Engineer: The target is protein-glutamate methylesterase from Desulfosporosinus sp., possibly a single domain: MKYDILAIGGSAGGINALKKVLHNFRYASEVAIIIIQHLSPSSKSYLRTIVSGMIHMNVYEIEDKMQIKRGTVFIAPPNYHVLIEKDGMFTLTVTEKVCFARPSIDVTFESIADTFGESAIGMLLTGANQDGGQGLKLIREAGGYTIVQNPNTAEAREMPEYAIKHADPNEIIGLEEIGSRLNQIIISAGENR

The starting minibinder is: MRERERDEIIEEIEKLLQEEKKEERRYYEEHGDSRSGEPYDNYVSIREIIEARIEILLARLKQ

Modelled complex:
Amino acid sequence: MKYDILAIGGSAGGINALKKVLHNFRYASEVAIIIIQHLSPSSKSYLRTIVSGMIHMNVYEIEDKMQIKRGTVFIAPPNYHVLIEKDGMFTLTVTEKVCFARPSIDVTFESIADTFGESAIGMLLTGANQDGGQGLKLIREAGGYTIVQNPNTAEAREMPEYAIKHADPNEIIGLEEIGSRLNQIIISAGENR
Amino acid sequence: MRERERDEIIEEIEKLLQEEKKEERRYYEEHGDSRSGEPYDNYVSIREIIEARIEILLARLKQ
């Protein structure tokens, strides 16, 4: 299988966007899914439960030294940055915030670019800050496949607009079409082996 | 579902709706119609979590 991991970043509007993406993503079990969603501190404890309602897969909040697995959804915990090591284990760190955030999308996407290279799909959704654009660029440069939500479909345009300008993503896709497009990307990669 | 459990779910939904209104009012009073930056990120994330929790509770009432 060409792709090992799908990494999804977002902030304002990201939960509703994620729901739409996962609803139509039939081949989700073929990859490991990592979600880096910016939340206010008061909202953090509910994200895993909410995402569990969106998809018929196991959903874990990431713990230090947890092992990545296909067919599983992993949620970045609050107040930590998430790195993924070459052996497939997660590492949590408390280095400085990026765009006023921990977890930072850029930090995790850079780690994914380094560890997974061309086996990574990186995706940025709606958001009201610039986090993730540099990390998405690094995923693209490492040979990974990169997707940005069309800003015309985004609750907050700043994150996808910044990413389009600075990361030159492989595709810009309207929210309602992202899930079905992911199916095509994964199927086509399997057919061309 | 028992009547007491149903009443508790309804009460929680009402509390969440009140919380959502309070957060909207707080945001509007401080920032007006602005849709940018960390304050907007924080407000929208609170709103989205509240709405998702309400959806889960509503689904339980239909059982």

Where do they meet?

Analyst: The binder's second helix lies across target loops carrying Ser11 to Gly13, Leu39, Ser40, Phe100, Ala128, Asn129 and Glu155, and helices carrying Ile15, Lys19, Tyr46 and Ile50. Every structure and binding verdict here is a prediction, untested by experiment.

Engineer: With the start as the reference, what do G37I, E38F and Y40W do?

Analyst: The design is predicted to bind far worse, with no reliable pose. In the reference, loop residue Gly37 makes a backbone hydrogen bond with target Ala128, Glu38 rests on target Phe100, and Tyr40 hydrogen-bonds to target Glu155. Added bulk may disrupt this cluster.

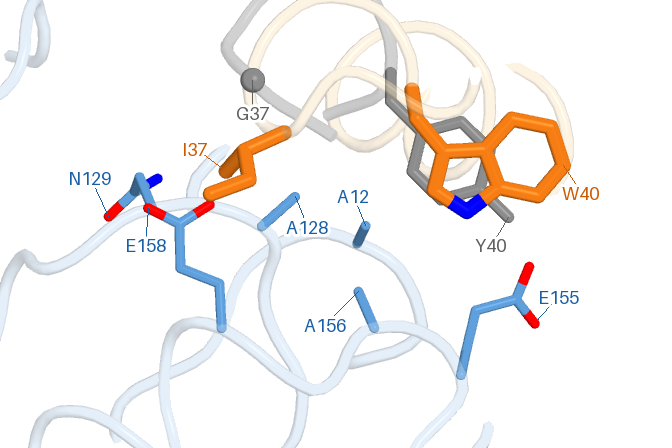
Y40W and G37I overlaid on the earlier pose near target Ala128 and Glu155, with old side chains gray, new ones orange and target residues blue. Only one of the repeated predictions is pictured each time, with dashes for its possible hydrogen bonds; a bond that most other predictions lack is treated as absent in the text.

Engineer: And D41H, I46A and A52R?

Analyst: Predicted binding is about unchanged, so the reference stays. Asp41 hydrogen-bonds to target Ser11 and Asn129, Ile46 touches target Ser40, and Ala52 touches target Ile50. The binder now sits differently and none of the replacements keeps a steady contact, which leaves the tie unexplained.

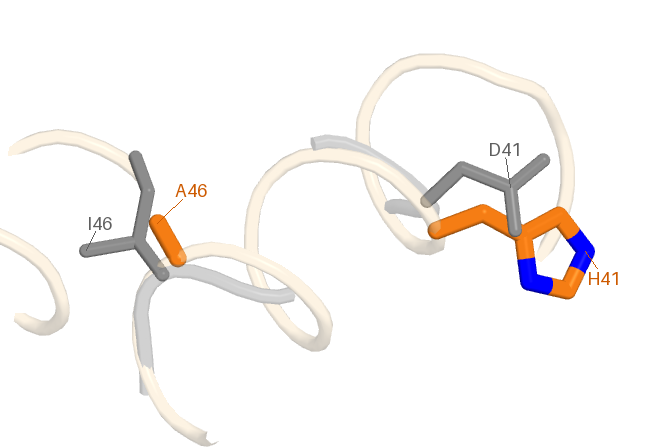
D41H and I46A, with the old binder overlaid on the new pose and no target residue close enough to draw.

Engineer: What about D41S, R47D and I56T?

Analyst: The modelled interface deteriorates sharply, leaving the pose uncertain. Serine may be too short for Asp41's hydrogen bonds, aspartate replaces Arg47's salt bridge to target Glu155 with a like charge, and threonine offers target Ile50 less nonpolar surface than Ile56. Any could contribute.

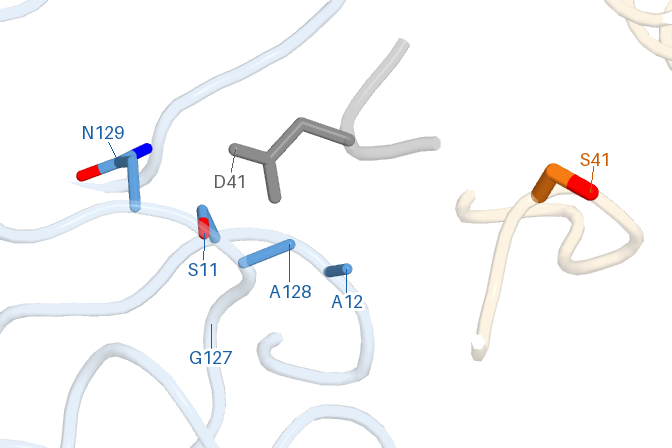
D41S overlaid on the earlier pose near target Ser11, Ala128 and Asn129.

Engineer: How do R35Y, I49R and E55L fare?

Analyst: They are predicted to diminish binding, and no dependable pose emerges. Ile49 nestles among target Ile15, Leu39, Tyr46 and Ile50, probably a poor home for a charge. Leucine also cannot keep Glu55's salt bridge to target Lys19, while Arg35 only grazes target Glu155.

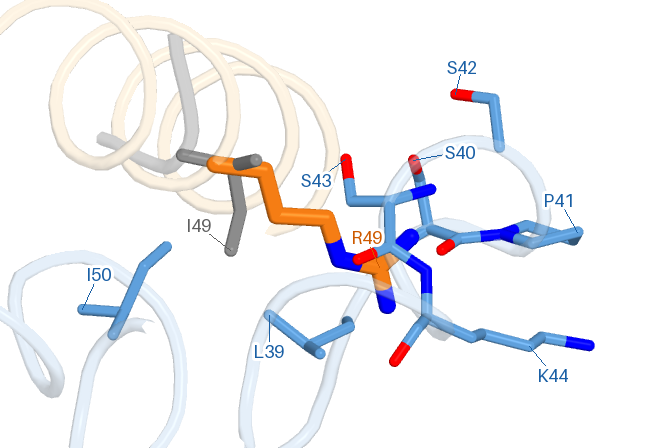
I49R overlaid on the earlier pose near target Leu39, Ser43 and Ile50.

Engineer: Do N42A and S45Q matter?

Analyst: The modelled interface is about as good, and the reference stands. Asn42 brushes target Ser40, while Ser45 bonds to that residue's backbone and touches target Leu39. Neither replacement has a steady partner, but the pose changes, so this says little about the original site.

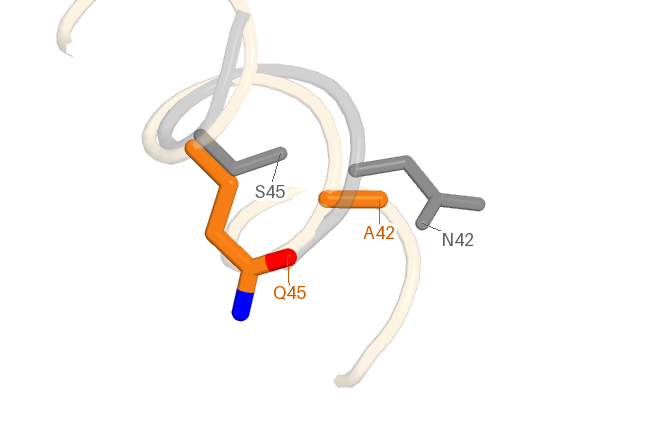
S45Q and N42A, with the old binder overlaid on the new pose and no target residue within drawing range.

Engineer: What happens with E38I and D41W?

Analyst: Predicted binding is much worse, without a trustworthy pose. Tryptophan cannot reproduce Asp41's bonds to target Ser11, Asn129 and the backbones of Ala12 and Ala128. That is a plausible cause, though Glu38's contact with target Phe100 is altered simultaneously.

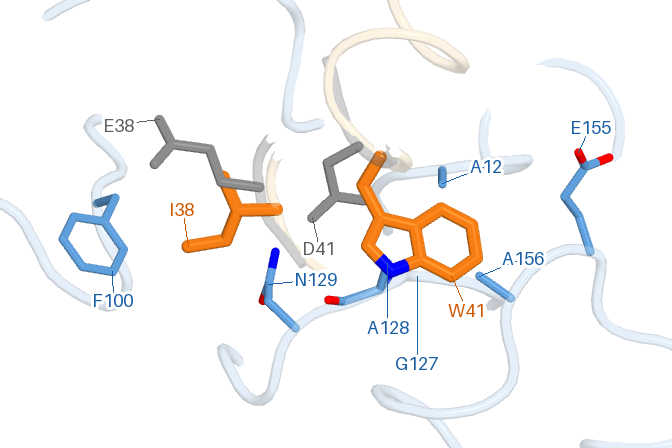
D41W and E38I overlaid on the earlier pose near target Phe100, Ala128 and Asn129.

Engineer: And R53V alone?

Analyst: It is predicted to boost binding and becomes the reference. Arg53 packs against and hydrogen-bonds to target Tyr46. Valine gives up the bond but touches both Tyr46 and Ile50 on the target, suggesting that nonpolar packing is worth more here.

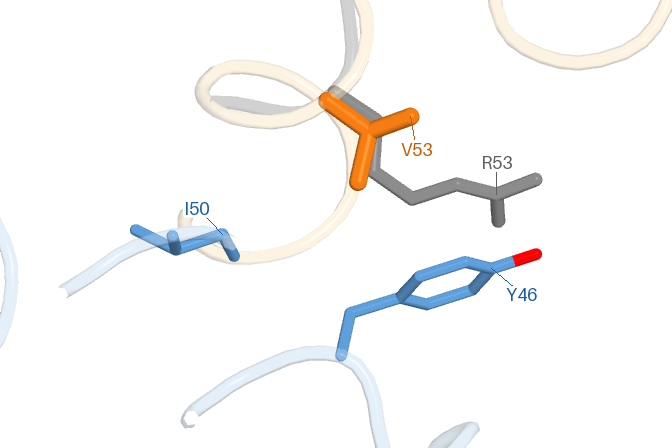
R53V beside target Tyr46 and Ile50.

Engineer: What do Y40L and E55Q do to that?

Analyst: The modelled interface deteriorates, so both are dropped. Leu40 touches target Ala128 but lacks the hydroxyl that bonds to target Glu155, and neutral Gln55 loses the salt bridge to target Lys19. Binder Glu48 also ends up near the like-charged Glu155.

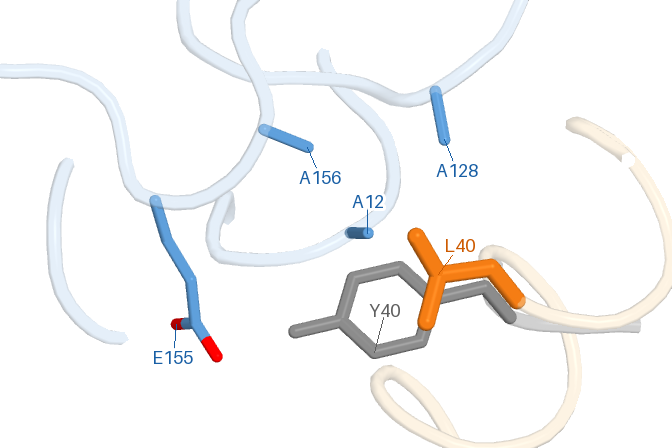
Y40L near target Ala128 and Glu155.

Engineer: How about I9A with E38L?

Analyst: The pair is predicted to bind far worse, with no convincing pose. Ile9, in the binder's first helix, has no steady target contact, so shrinking it might weaken the fold. Leucine might also fit target Phe100 differently from Glu38, but the contacts don't settle it.

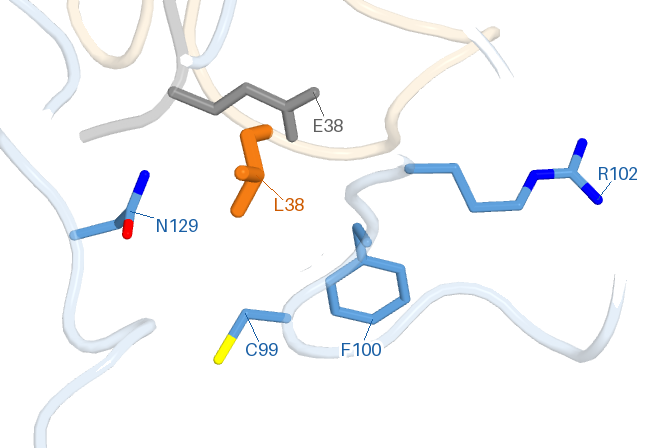
E38L near target Cys99, Phe100 and Asn129.

Engineer: And I46E by itself?

Analyst: Predicted binding falls steeply, and the pose becomes unreliable. Ile46 packs against target Ser40. In this reference, exchanging that contact for a charge appears costly, though so modest a contact hardly explains the size of the drop.

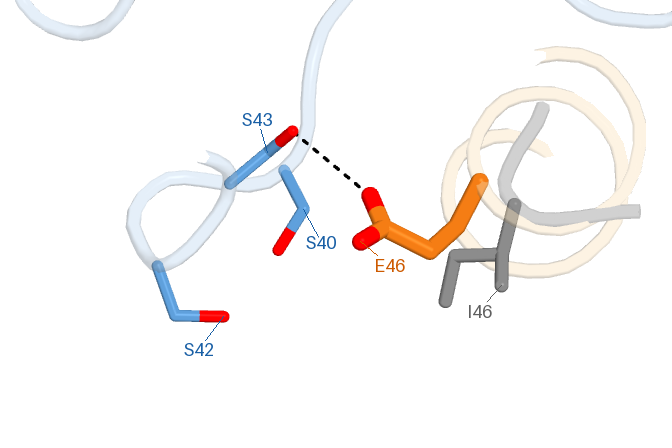
I46E near target Ser40 and Ser43.

Engineer: What comes of N42Y and A52F?

Analyst: The modelled interface improves, giving a new reference. Where Ala52 reaches only target Ile50, phenylalanine also covers target Ile15, Asn16, Lys19 and Met54. Tyr42 turns a glancing contact into packing on target Ser40 and Pro41. Both rings plausibly bury more surface, although binder Ile49 loses touch with Ile50.

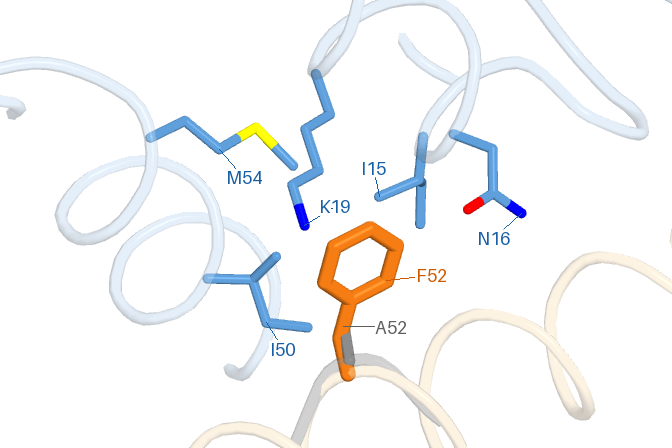
A52F among target Ile15, Asn16, Lys19, Ile50 and Met54.

Engineer: What about G37W and F52M?

Analyst: They are predicted to diminish binding greatly, and no clear pose remains. Methionine may cover Phe52's patch less well, or tryptophan may distort the loop where Gly37 bonds to target Ala128. Glycine permits backbone shapes that other residues resist.

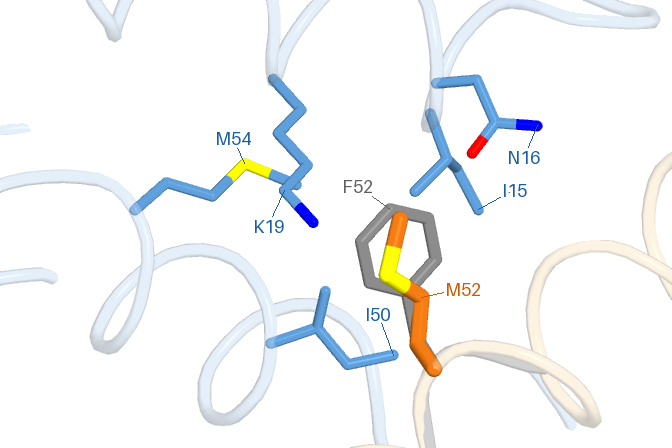
F52M near target Ile15, Lys19, Ile50 and Met54.

Engineer: And R35H, F52L and E55R?

Analyst: This design is predicted to bind far worse. Leu52 keeps only target Ile15 and Ile50 of the ring's partners. His35 loses the salt bridge Arg35 makes with target Glu155 in this reference, and Arg55 brings positive charge near target Lys19. Poorer packing and charge pairing probably add up.

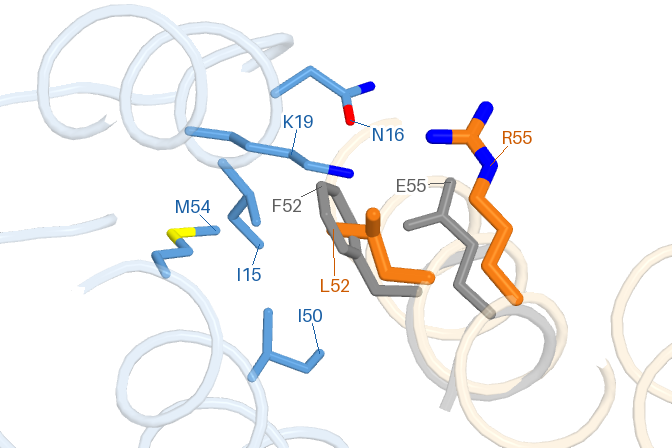
F52L and E55R near target Ile15, Lys19 and Ile50.

Engineer: How does I46E do alongside R2S?

Analyst: The modelled interface deteriorates, so the reference stays. Binder position 2 has no steady contact either way, and Glu46 gives up target Ser40 without finding another partner. New hydrogen bonds form elsewhere, but binder Arg35 and Tyr40 both lose target Glu155.

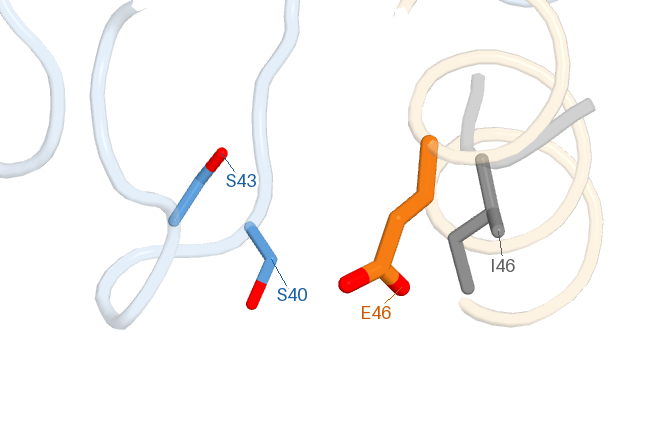
I46E beside target Ser40 and Ser43.

Engineer: What about V44S and V53M?

Analyst: Together they are predicted to bind better, and both carry forward. Ser44 keeps valine's contact with target Ala12 and adds hydrogen bonds to target Glu155 and the Gly13 backbone. The longer Met53 reaches target Thr49 and Ile50, where valine in the preceding reference touches just Tyr46. Either could supply the gain.

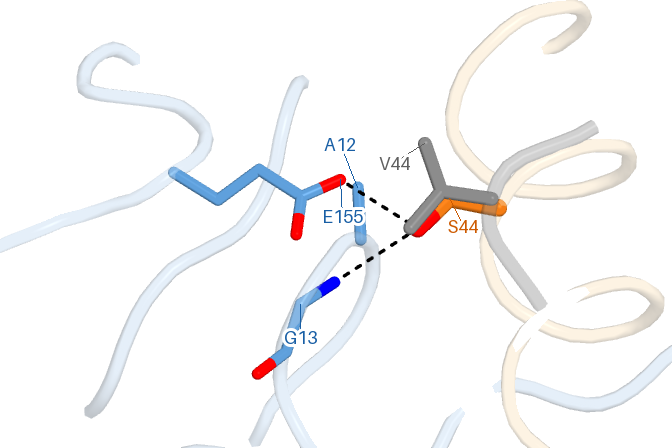
V44S beside target Ala12, Gly13 and Glu155.

Engineer: And E48L with M53R?

Analyst: Predicted binding is far worse, with no credible pose. Glu48 accepts hydrogen bonds from the target backbone from Gly13 to Asn16, at the start of a helix, where exposed amide groups favor a carboxylate. Leucine cannot do that, and arginine returns a charge to Met53's nonpolar patch.

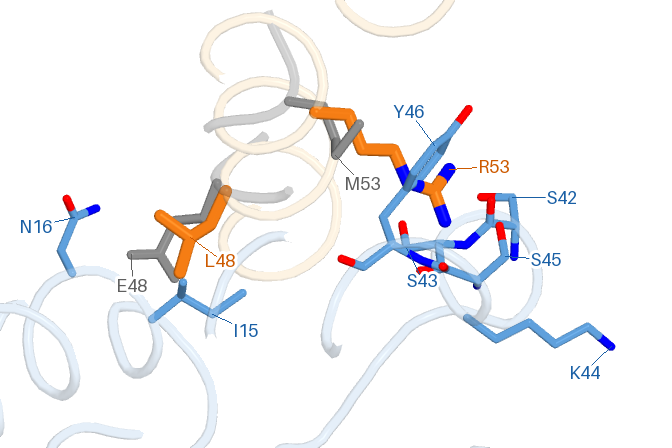
E48L and M53R overlaid on the earlier pose near target Ile15, Asn16 and Tyr46.

Engineer: What do E19Y, E38A and S45T change?

Analyst: The modelled interface holds about level, and none is kept. Tyr19, in the binder's first helix, just skims target Ser40 and Ser42. Ala38 loses target Phe100, while Thr45 packs on target Ser11 where serine has only faint contacts. These changes may offset each other.

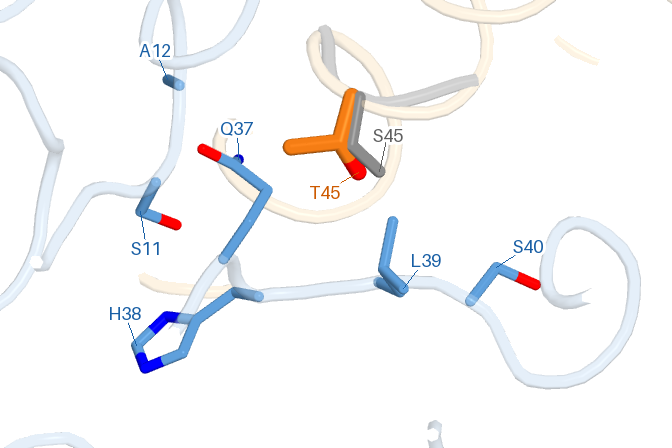
S45T near target Ser11, Gln37 and His38.

Engineer: And E19R, E38I and I46E?

Analyst: They are predicted to boost binding, and this becomes the reference. Ile38 keeps target Phe100 and adds Asn129. Glu46 trades target Ser40 for a hydrogen bond to target Ser43, which the previously uninvolved position 19 now grazes as arginine. Binder Ser45 also bonds to target Gln37. E38I and I46E both appear in poorer designs, so their value probably depends on their neighbors.

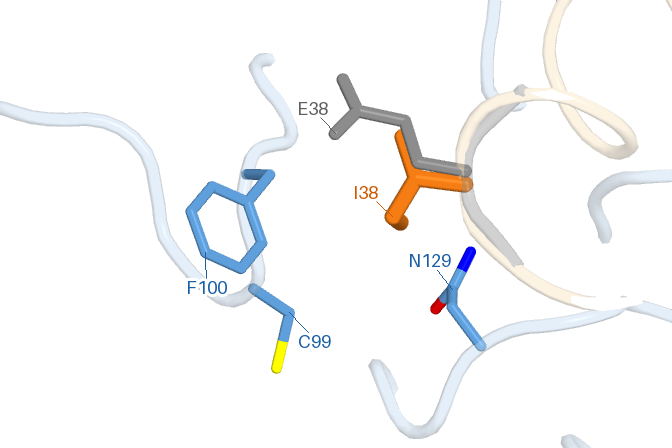
E38I beside target Cys99, Phe100 and Asn129.

Engineer: Which design is best overall?

Analyst: That last one, which has a confidently modelled interface and is predicted to bind far better than the start: MRERERDEIIEEIEKLLQREKKEERRYYEEHGDSRSGIPYDYYSSEREIIEFMIEILLARLKQ

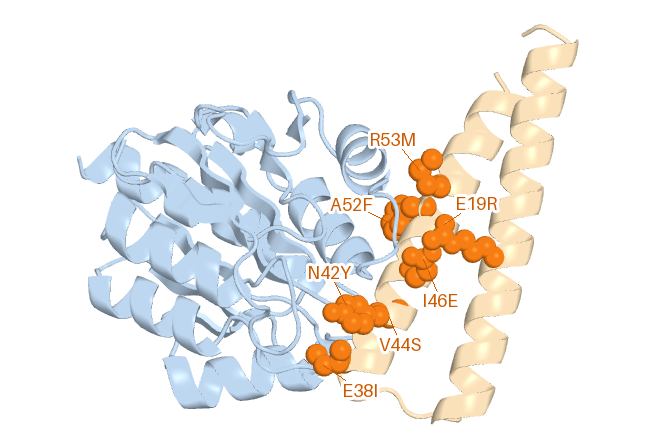
The final complex, with the target pale blue, the binder pale orange and side chains differing from the start as orange spheres.

Engineer: So what does this target want?

Analyst: The predictions favor nonpolar side chains over target Ile15, Tyr46, Ile50 and Met54: binder Ile49, a broad ring like Phe52, Met53 and Ile56. Against the target's loops they favor polar groups, with binder Asp41 and Glu48 bonding to backbone, and Tyr40, Ser44 and Arg47 engaging target Glu155. Binder Gly37 bonds to target Ala128, while Ile38 and Tyr42 add packing.

They disfavor bulk at binder position 37, charge at 49 or 53, replacing the ring at 52, and losing the carboxylate at 48, or at 41 in this pose. Glutamate at 46 is favored only in the design where it finds target Ser43. Most of these lessons come from combined mutations, so individual credit remains an inference.